# Interface review of a minibinder against a Staphylococcaceae phage protein

The target is a phage protein from Staphylococcaceae.

Target sequence: MNFSTVIRDELMQSELIQNLVGGRMRPYVEPNDTSGAFIIMTPIEPEALTKGASDTYLAEQQHFQMDVQSGNYNELKTVFKEVRRIMINELNMYPQAGGLDDYFEETKRYLISVRFIGTPQKLNYKKSII

Starting binder: SELEEDLEKMLKVMRKLAKGIADGTLTRKEIERLVRKNFKHEEVALHIIHAGGILIFQAKEAKLTEKELEKIMERFAKKFVKELKEALQ

This is the structural model for those sequences.
């Protein structure tokens, strides 16, 4: 299962996200519509998995970069707070240090971007590994 | 001073990335490989990968120059170093 689909589906259950972001969320690339708040979610491969680690517990770990942008600062903060709540409470994904927040004069949009790491529940792996 | 040496190395690598992002020659995967080759500490590598990924699409949309990308990356690196100092306390 593509975990970015799981994240998108969970975000779409939020009325706040539906109202402020709508369908302006995509994996890897910005959506075609950037006239309002939008979300990009990008998986990051942990080095242990890319180095051929045989520990199956590491294979269940998810690491995602969650980017939120908006031309309105208060809207951005509101959307990101809801994204963070969903990642933590619904998906068991926790924010990491080194997050980025900035303003891009060239596009006149604010950014908050945070990496989340967690081991979300996967019934198939749960039975075969633990 | 060790942290200052780490910051200087980060900025050096970030300037190299800014050139490749500005001329459109680097992909996200190539950024990951280049960064992991140069930095063995996972958190440092992930920060630079994270910043580079953001700037690929910002540079494309706004047609950012190499110098503009360097300035943005420097802001990101300074924020990261501040957070790293706080985490080590």
């Amino acid at each position: 299962m593509n975990f970015s689909t799981v994240i998108r589906d969970e975000l779409m259950q939020s009325e706040l996200i539906q109202n402020l972001v709508g369908g302006r969320m995509r994996p890897y690339v910005e959506p075609n519509d950037t006239s309002g708040a939008f979300i990009i979610m990008t998986p990051i491969e942990p080095e242990a998995l890319t180095k051929g680690a045989s520990d199956t517990y590491l294979a269940e770990q998810q690491h995602f970069q969650m980017d939120v942008q908006s031309g309105n600062y208060n809207e951005l903060k509101t959307v990101f707070k809801e994204v963070r709540r969903i990642m933590i409470n619904e998906l068991n994904m926790y924010p990491q240090a080194g997050g980025l927040d900035d303003y891009f004069e060239e596009t006149k949009r604010y950014l908050i971007s945070v990496r989340f790491i967690g081991t979300p529940q996967k019934l198939n792996y749960k039975k075969s590994i633990i | 001073s060790e942290l200052e040496e780490d910051l200087e190395k980060m900025l050096k690598v970030m300037r190299k990335l800014a050139k490749g992002i500005a001329d459109g020659t680097l992909t996200r995967k190539e950024i990951e490989r280049l960064v992991r080759k140069n930095f063995k500490h996972e958190e440092v590598a992930l920060h630079i990968i994270h910043a580079g990924g953001i700037l690929i699409f910002q540079a494309k949309e706004a047609k950012l120059t190499e110098k503009e990308l360097e300035k943005i990356m420097e802001r990101f690196a300074k924020k990261f170093v501040k957070e790293l100092k706080e985490a080590l306390q």

All structures and effects described here are computed predictions, and none has been confirmed by experiment.

## Helices 3 and 4 against the target's sheet

The first variant combined Ala51→Asn, Phe76→Tyr and Glu83→Asp in the binder. Ala51 had grazed the target's Leu100, Phe76 had rested on its Leu100, Asp102 and Phe104, and Glu83 had hydrogen-bonded to its Gly98 backbone. Predicted affinity decreased sharply. No reliable pose emerged, and although added polarity beside a hydrophobic patch is a plausible cause, the swaps cannot be judged separately.

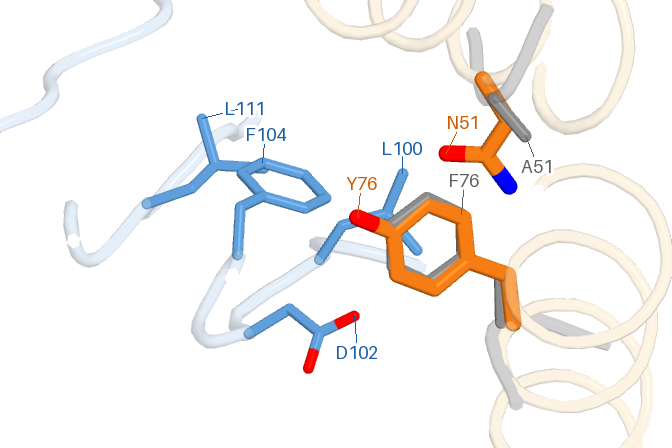
Phe76→Tyr and Ala51→Asn overlaid on the earlier pose near target Leu100, Asp102, Phe104 and Leu111, with old side chains gray, new ones orange and target residues blue. Each close-up shows one of several predicted models, with close polar atoms joined by dashes; only those that persist from model to model count as bonds in the text.

Leu46→Asn replaced a binder side chain that lay against the target's His63 and Arg115. The variant ranked worse. It could not be placed with confidence, perhaps because a short amide covers those side chains less well than leucine.

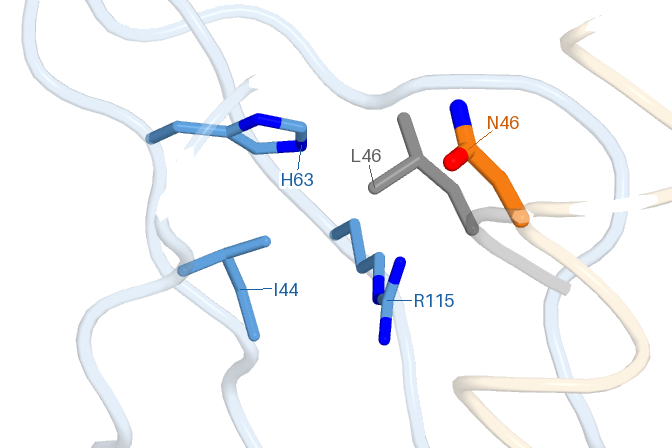
Leu46→Asn beside target Ile44, His63 and Arg115.

Glu2→Leu, Glu32→Gln and His50→Leu were made together. Neither glutamate had a stable contact with the target, while His50 had sat among its Gln65, Leu100, Ser113, Val114 and Arg115, hydrogen-bonding to Ser113. Computed binding went up, and this variant became the template, the design on which later swaps were made.

Leu50 kept the same neighbors, lost the Ser113 bond and bonded to Gln65 through its own backbone. Gln32 touched the target's Ile44 and hydrogen-bonded to the backbone of Pro43 and Glu45, while Leu2 stayed out of the interface. Better nonpolar packing at 50 and the new bonds at 32 could each have helped, but no swap was isolated.

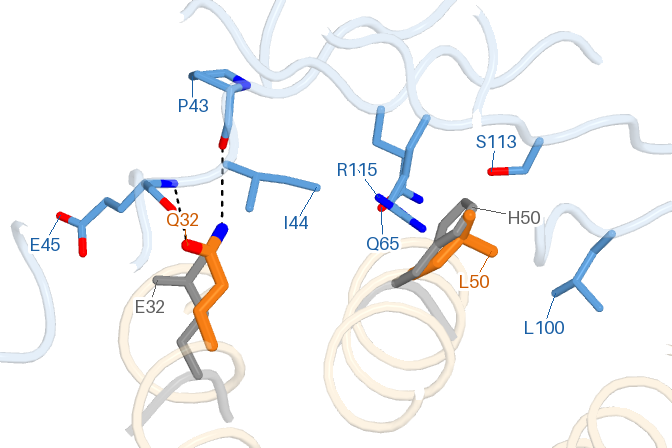
His50→Leu and Glu32→Gln with target Pro43, Ile44, Glu45, Gln65, Leu100, Ser113 and Arg115.

Ile54→Val shortened a binder residue in contact with the target's Leu100, Phe104, Leu111 and Ser113. Predicted affinity was essentially unchanged, so the template kept isoleucine. Valine still reached Phe104 and Leu111, which may be the contacts that matter here.

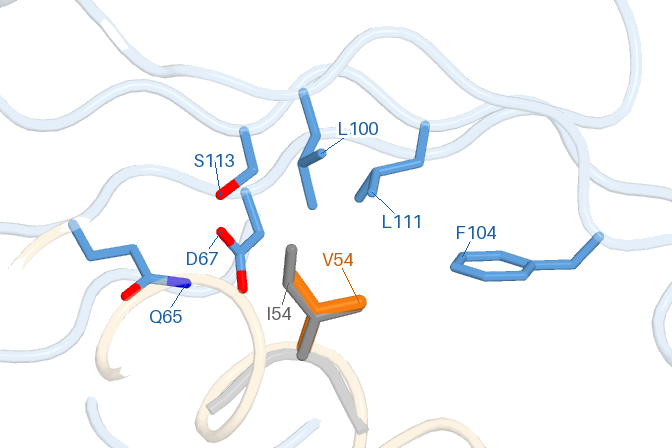
Ile54→Val among target Leu100, Phe104, Leu111 and Ser113.

Gly53→Asn added a side chain where the binder had only brushed the target's Gln65. The swap was computed to be favorable and entered the template. Asn53 lay against Gln65 and hydrogen-bonded to it, apparently filling an empty space with an amide suited to its polar neighbor.

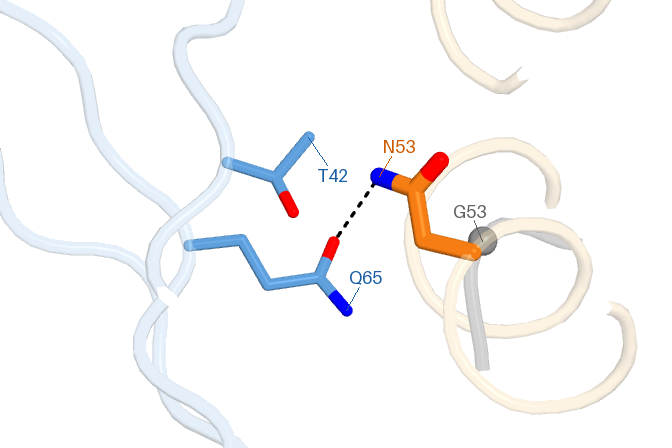
Gly53→Asn next to target Thr42 and Gln65.

## The flanks of the interface

Gln32→Lys changed the helix 2 residue that touched the target's Ile44 and bonded to the Pro43 and Glu45 backbone. This variant was predicted to bind worse. Lysine formed a salt bridge with Glu45 but gave up the backbone bonds, suggesting that an exposed charge pair was worth less than the amide's fit to the main chain.

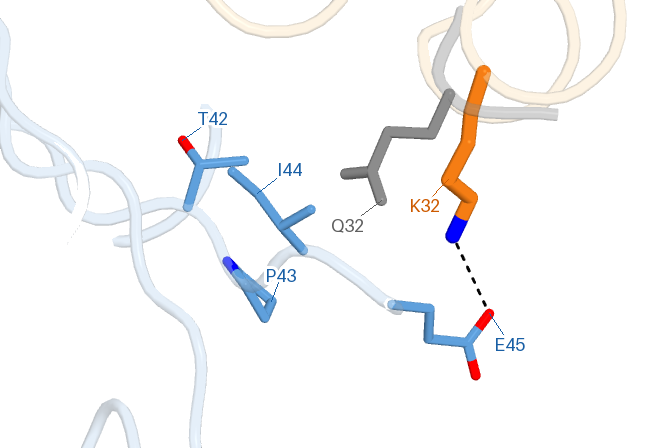
Gln32→Lys alongside target Pro43, Ile44 and Glu45.

In the binder's loop between helices 3 and 4, Leu64→Val altered a residue that leaned on the target's Glu106. Computed binding went down. Valine still touched Glu106, so the contacts do not explain the loss.

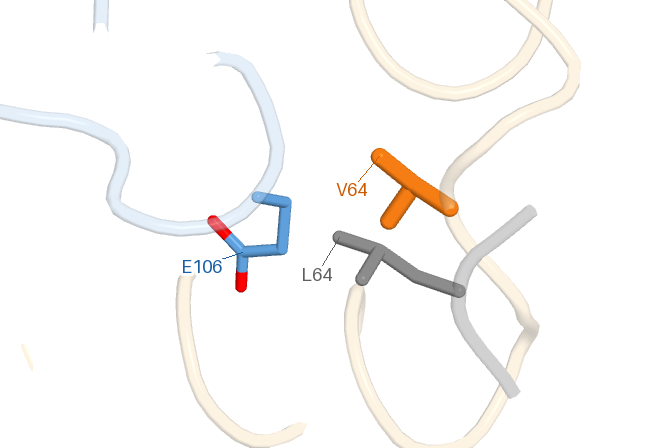
Leu64→Val beside target Glu106.

Leu46→Lys put a positive charge on the binder where leucine had covered the target's His63 and Arg115. The swap was computed to be strongly unfavorable. Lysine lost His63 and sat close to the like charge of Arg115. Repulsion probably added to the cost, and together with the asparagine result this suggested a need for a nonpolar side chain.

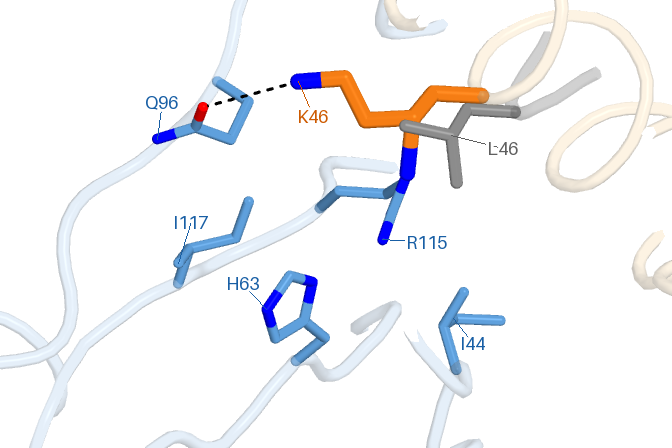
Leu46→Lys near target His63 and Arg115.

One position along, His47→Phe replaced a binder residue that had rested on the target's Gly98. Predicted affinity increased, and the swap was carried into the template. Phe47 settled against the target's Leu100, as did the binder's Lys79. A nonpolar ring likely shields that leucine better than histidine could.

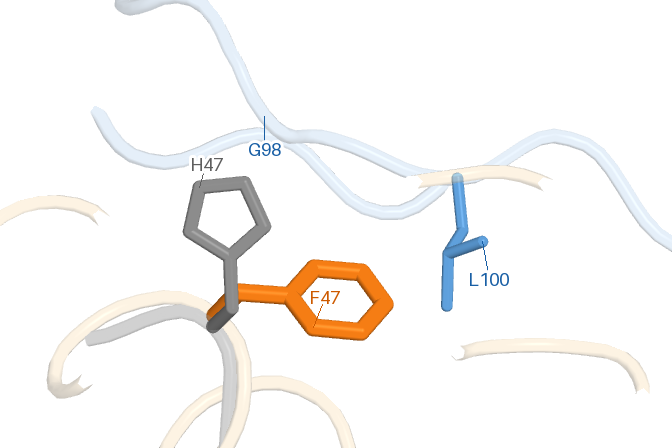
His47→Phe with target Gly98 and Leu100.

Glu61→Ala removed the binder's hydrogen bond to the target's Thr34 and its salt bridge with Arg109. The variant ranked about level with the template and was not adopted. Ala61 touched the target's Glu30, and the binder's Phe57 gained contact with Asp67 and Leu111. Either this packing compensated or the polar links had contributed little.

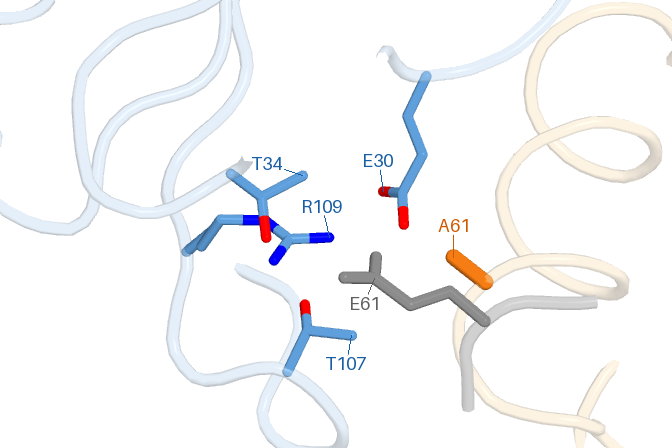
Glu61→Ala among target Glu30, Thr34, Thr107 and Arg109.

Arg36→Tyr exchanged a binder residue that lay on the target's Glu47 and Thr50 and hydrogen-bonded to Thr50 and the Glu45 backbone. Computed binding held steady, and arginine stayed. Tyrosine kept only the contact with Glu47, so those hydrogen bonds appeared dispensable.

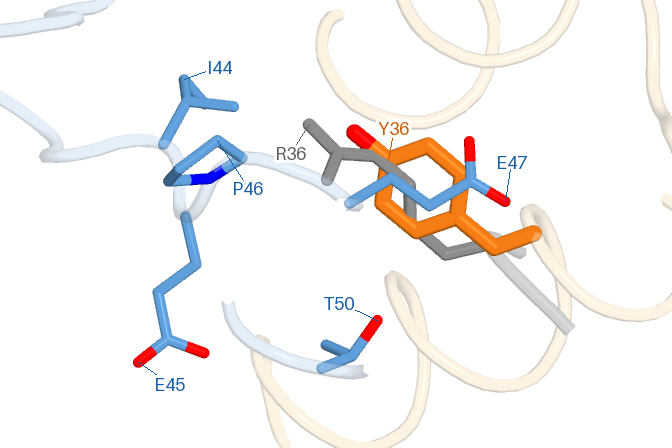
Arg36→Tyr near target Glu45, Pro46, Glu47 and Thr50.

## Around the target's Leu100 to Glu106

Another variant joined Leu50→Gln, Phe76→Tyr and Lys79→His. On the target, Leu50 had contacted Gln65, Leu100, Ser113 and Arg115, and Phe76 had covered Leu100, Asp102 and Phe104. Lys79 had touched Leu100, bonded to the Asp101 backbone and paired with Asp102. The combination ranked worse.

Gln50 gained hydrogen bonds to Ser113 and Arg115 but left Leu100. Tyr76 bonded to Asp102 but left Phe104, and His79 merely skimmed the target's Gly99. The new bonds seemingly did not repay the lost packing and salt bridge, though each swap's share is unknown.

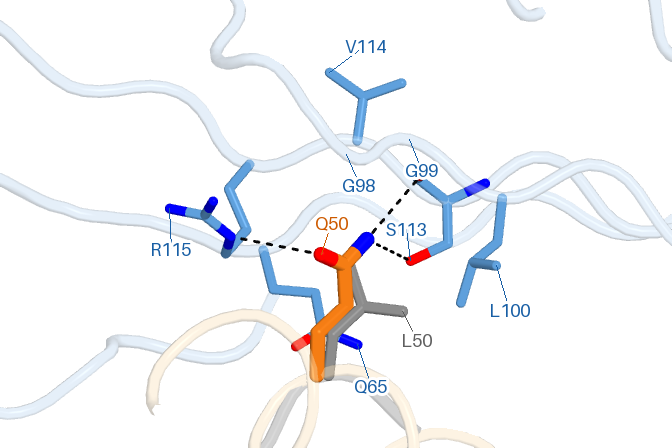
Leu50→Gln with target Gln65, Leu100, Ser113 and Arg115.

Ile72→Arg lengthened a helix 4 residue that had made only glancing contact with the target's Phe104 and Glu106. Predicted affinity decreased steeply. Arginine lay on Phe104 and formed a salt bridge with Glu106, while the binder's Glu61 lost the target's Thr34 and Lys79 lost Leu100. The contacts give no clear explanation, although isoleucine may help support the binder's own helices.

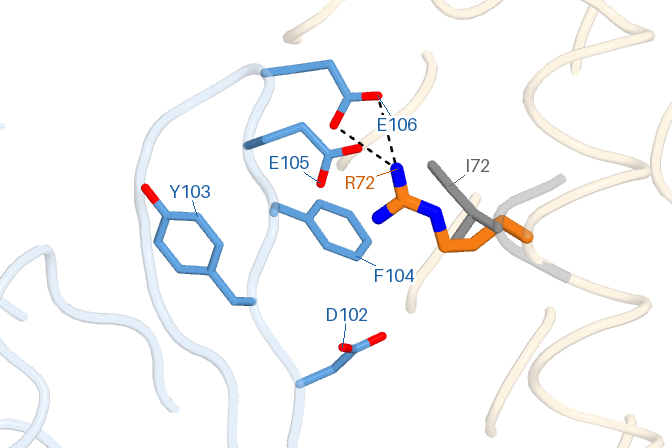
Ile72→Arg beside target Asp102, Phe104 and Glu106.

Arg36→Tyr, Ile72→Arg and Phe76→Tyr were then combined. In the template, Arg36 met the target's Glu45, Glu47 and Thr50, Ile72 grazed Phe104 and Glu106, and Phe76 covered Leu100, Asp102 and Phe104. The variant was predicted to bind worse.

Tyr36 bonded to the Glu45 backbone and touched Pro46 and Glu47. Arg72 paired with Asp102 and Glu106, Tyr76 again traded Phe104 for a bond to Asp102, and the binder's Gln58 lost its bond to the target's Gln69. Since Tyr36 alone had been neutral, the helix 4 swaps were the likelier cause.

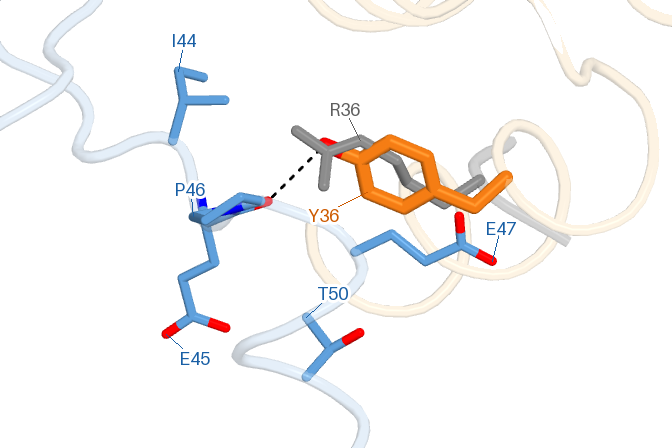
Arg36→Tyr along target Glu45, Pro46, Glu47 and Thr50.

Ile72→Arg and Phe76→Tyr, at the binder positions facing the target's Phe104, were also tried with Leu46→Asn, at the position covering His63 and Arg115. Computed binding went down. Asn46 retained only Arg115, while Arg72 and Tyr76 made the same contacts as in the previous variant. Both combinations lost less than Arg72 alone, possibly because arginine now also reached Asp102, but Tyr76 was never tested by itself.

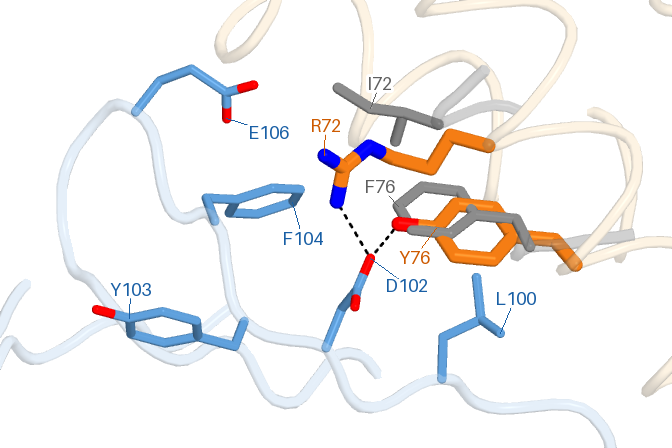
Phe76→Tyr and Ile72→Arg with target Leu100, Asp102, Phe104 and Glu106.

## The helix 3 face and neighboring charge pairs

Gln58→Met replaced a binder amide that hydrogen-bonded to the target's Gln69 and Thr107 while resting on Phe104. The variant ranked far worse. Its pose was too uncertain to read, but methionine cannot reproduce the amide's hydrogen bonds, which may have held this end of helix 3 in register.

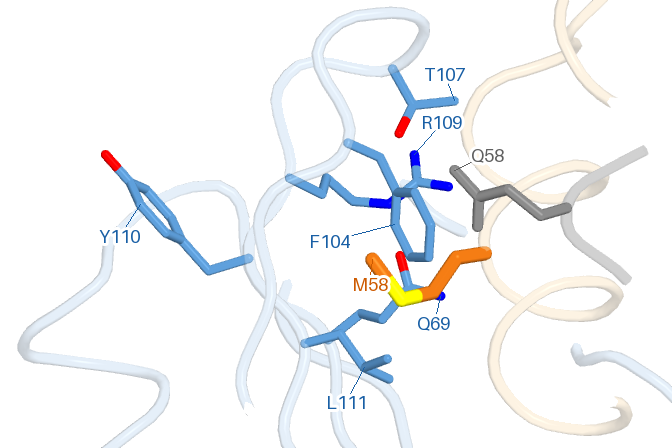
Gln58→Met overlaid on the earlier pose near target Gln69, Phe104 and Thr107.

Leu50→Phe enlarged the binder residue seated among the target's Gln65, Leu100, Ser113 and Arg115. Predicted affinity decreased by a wide margin. The ring kept those neighbors and added Gly99 and Val114, so more contact did not mean a better fit. The site is probably too tight for phenylalanine.

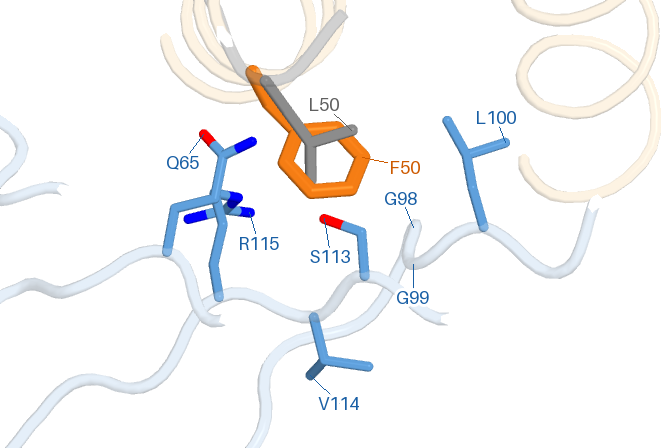
Leu50→Phe among target Gln65, Gly99, Leu100, Ser113, Val114 and Arg115.

Glu61→Ile put a branched nonpolar residue in place of the binder's link to the target's Thr34 and Arg109. The swap was computed to be neutral, and glutamate remained. Like alanine, isoleucine touched the target's Glu30, and the binder's Phe57 again reached Asp67. The two results pointed to a tolerant position.

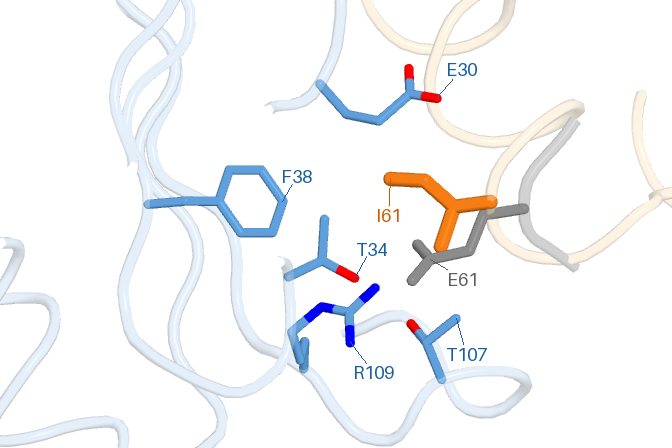
Glu61→Ile near target Glu30, Thr34 and Arg109.

Arg75→Leu removed the binder's salt bridge from this position to the target's Asp102. Computed binding went down drastically. No dependable pose was found. Unlike the charge pair at 61, this one may be needed, since leucine offers nothing to an acidic partner.

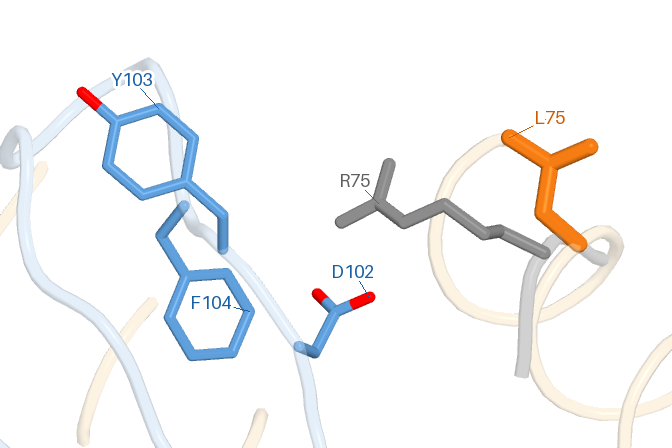
Arg75→Leu overlaid on the earlier pose beside target Asp102, Tyr103 and Phe104.

## What the target asks of a binder

The best design carried Glu2→Leu, Glu32→Gln, His47→Phe, His50→Leu and Gly53→Asn. It was predicted to bind far better than the starting binder, with a confidently modelled interface.

Best design: SLLEEDLEKMLKVMRKLAKGIADGTLTRKEIQRLVRKNFKHEEVALFIILAGNILIFQAKEAKLTEKELEKIMERFAKKFVKELKEALQ

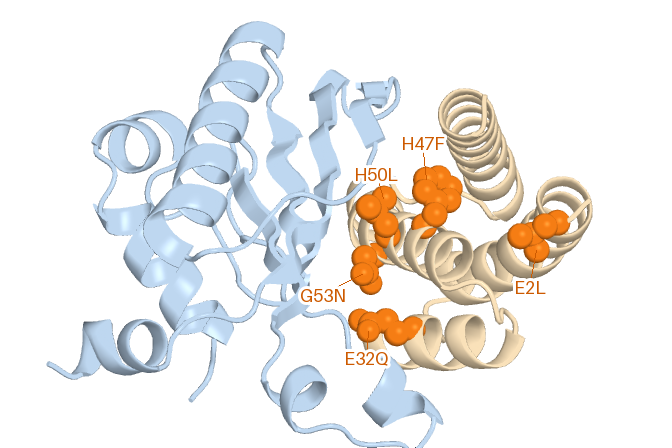
The whole final complex, with the target pale blue, the binder pale orange and side chains that differ from the start as orange spheres.

The predictions favored a nonpolar center on helix 3: Leu46 over the target's His63 and Arg115, Phe47 on its Leu100, Leu50 between its Gln65 and Leu100, and isoleucine or valine at 54 against its Phe104 and Leu111. On helix 4, they favored keeping Ile72 and, on evidence from combined swaps only, Phe76.

Around that center, the predictions favored amides with specific partners: Gln32 for the target's backbone at Glu45, Asn53 for its Gln65, and Gln58 for its Gln69 and Thr107. The binder's Arg75 appeared important opposite Asp102, which Lys79 also engaged, and leucine was preferred to valine at 64. Binder positions 36 and 61 tolerated the swaps tried.

The predictions argued against a polar or positive residue at 46, phenylalanine at 50, and nonpolar replacements at 58 or 75. They also discouraged adding a salt bridge at the expense of an existing fit, as with Lys32 and Arg72.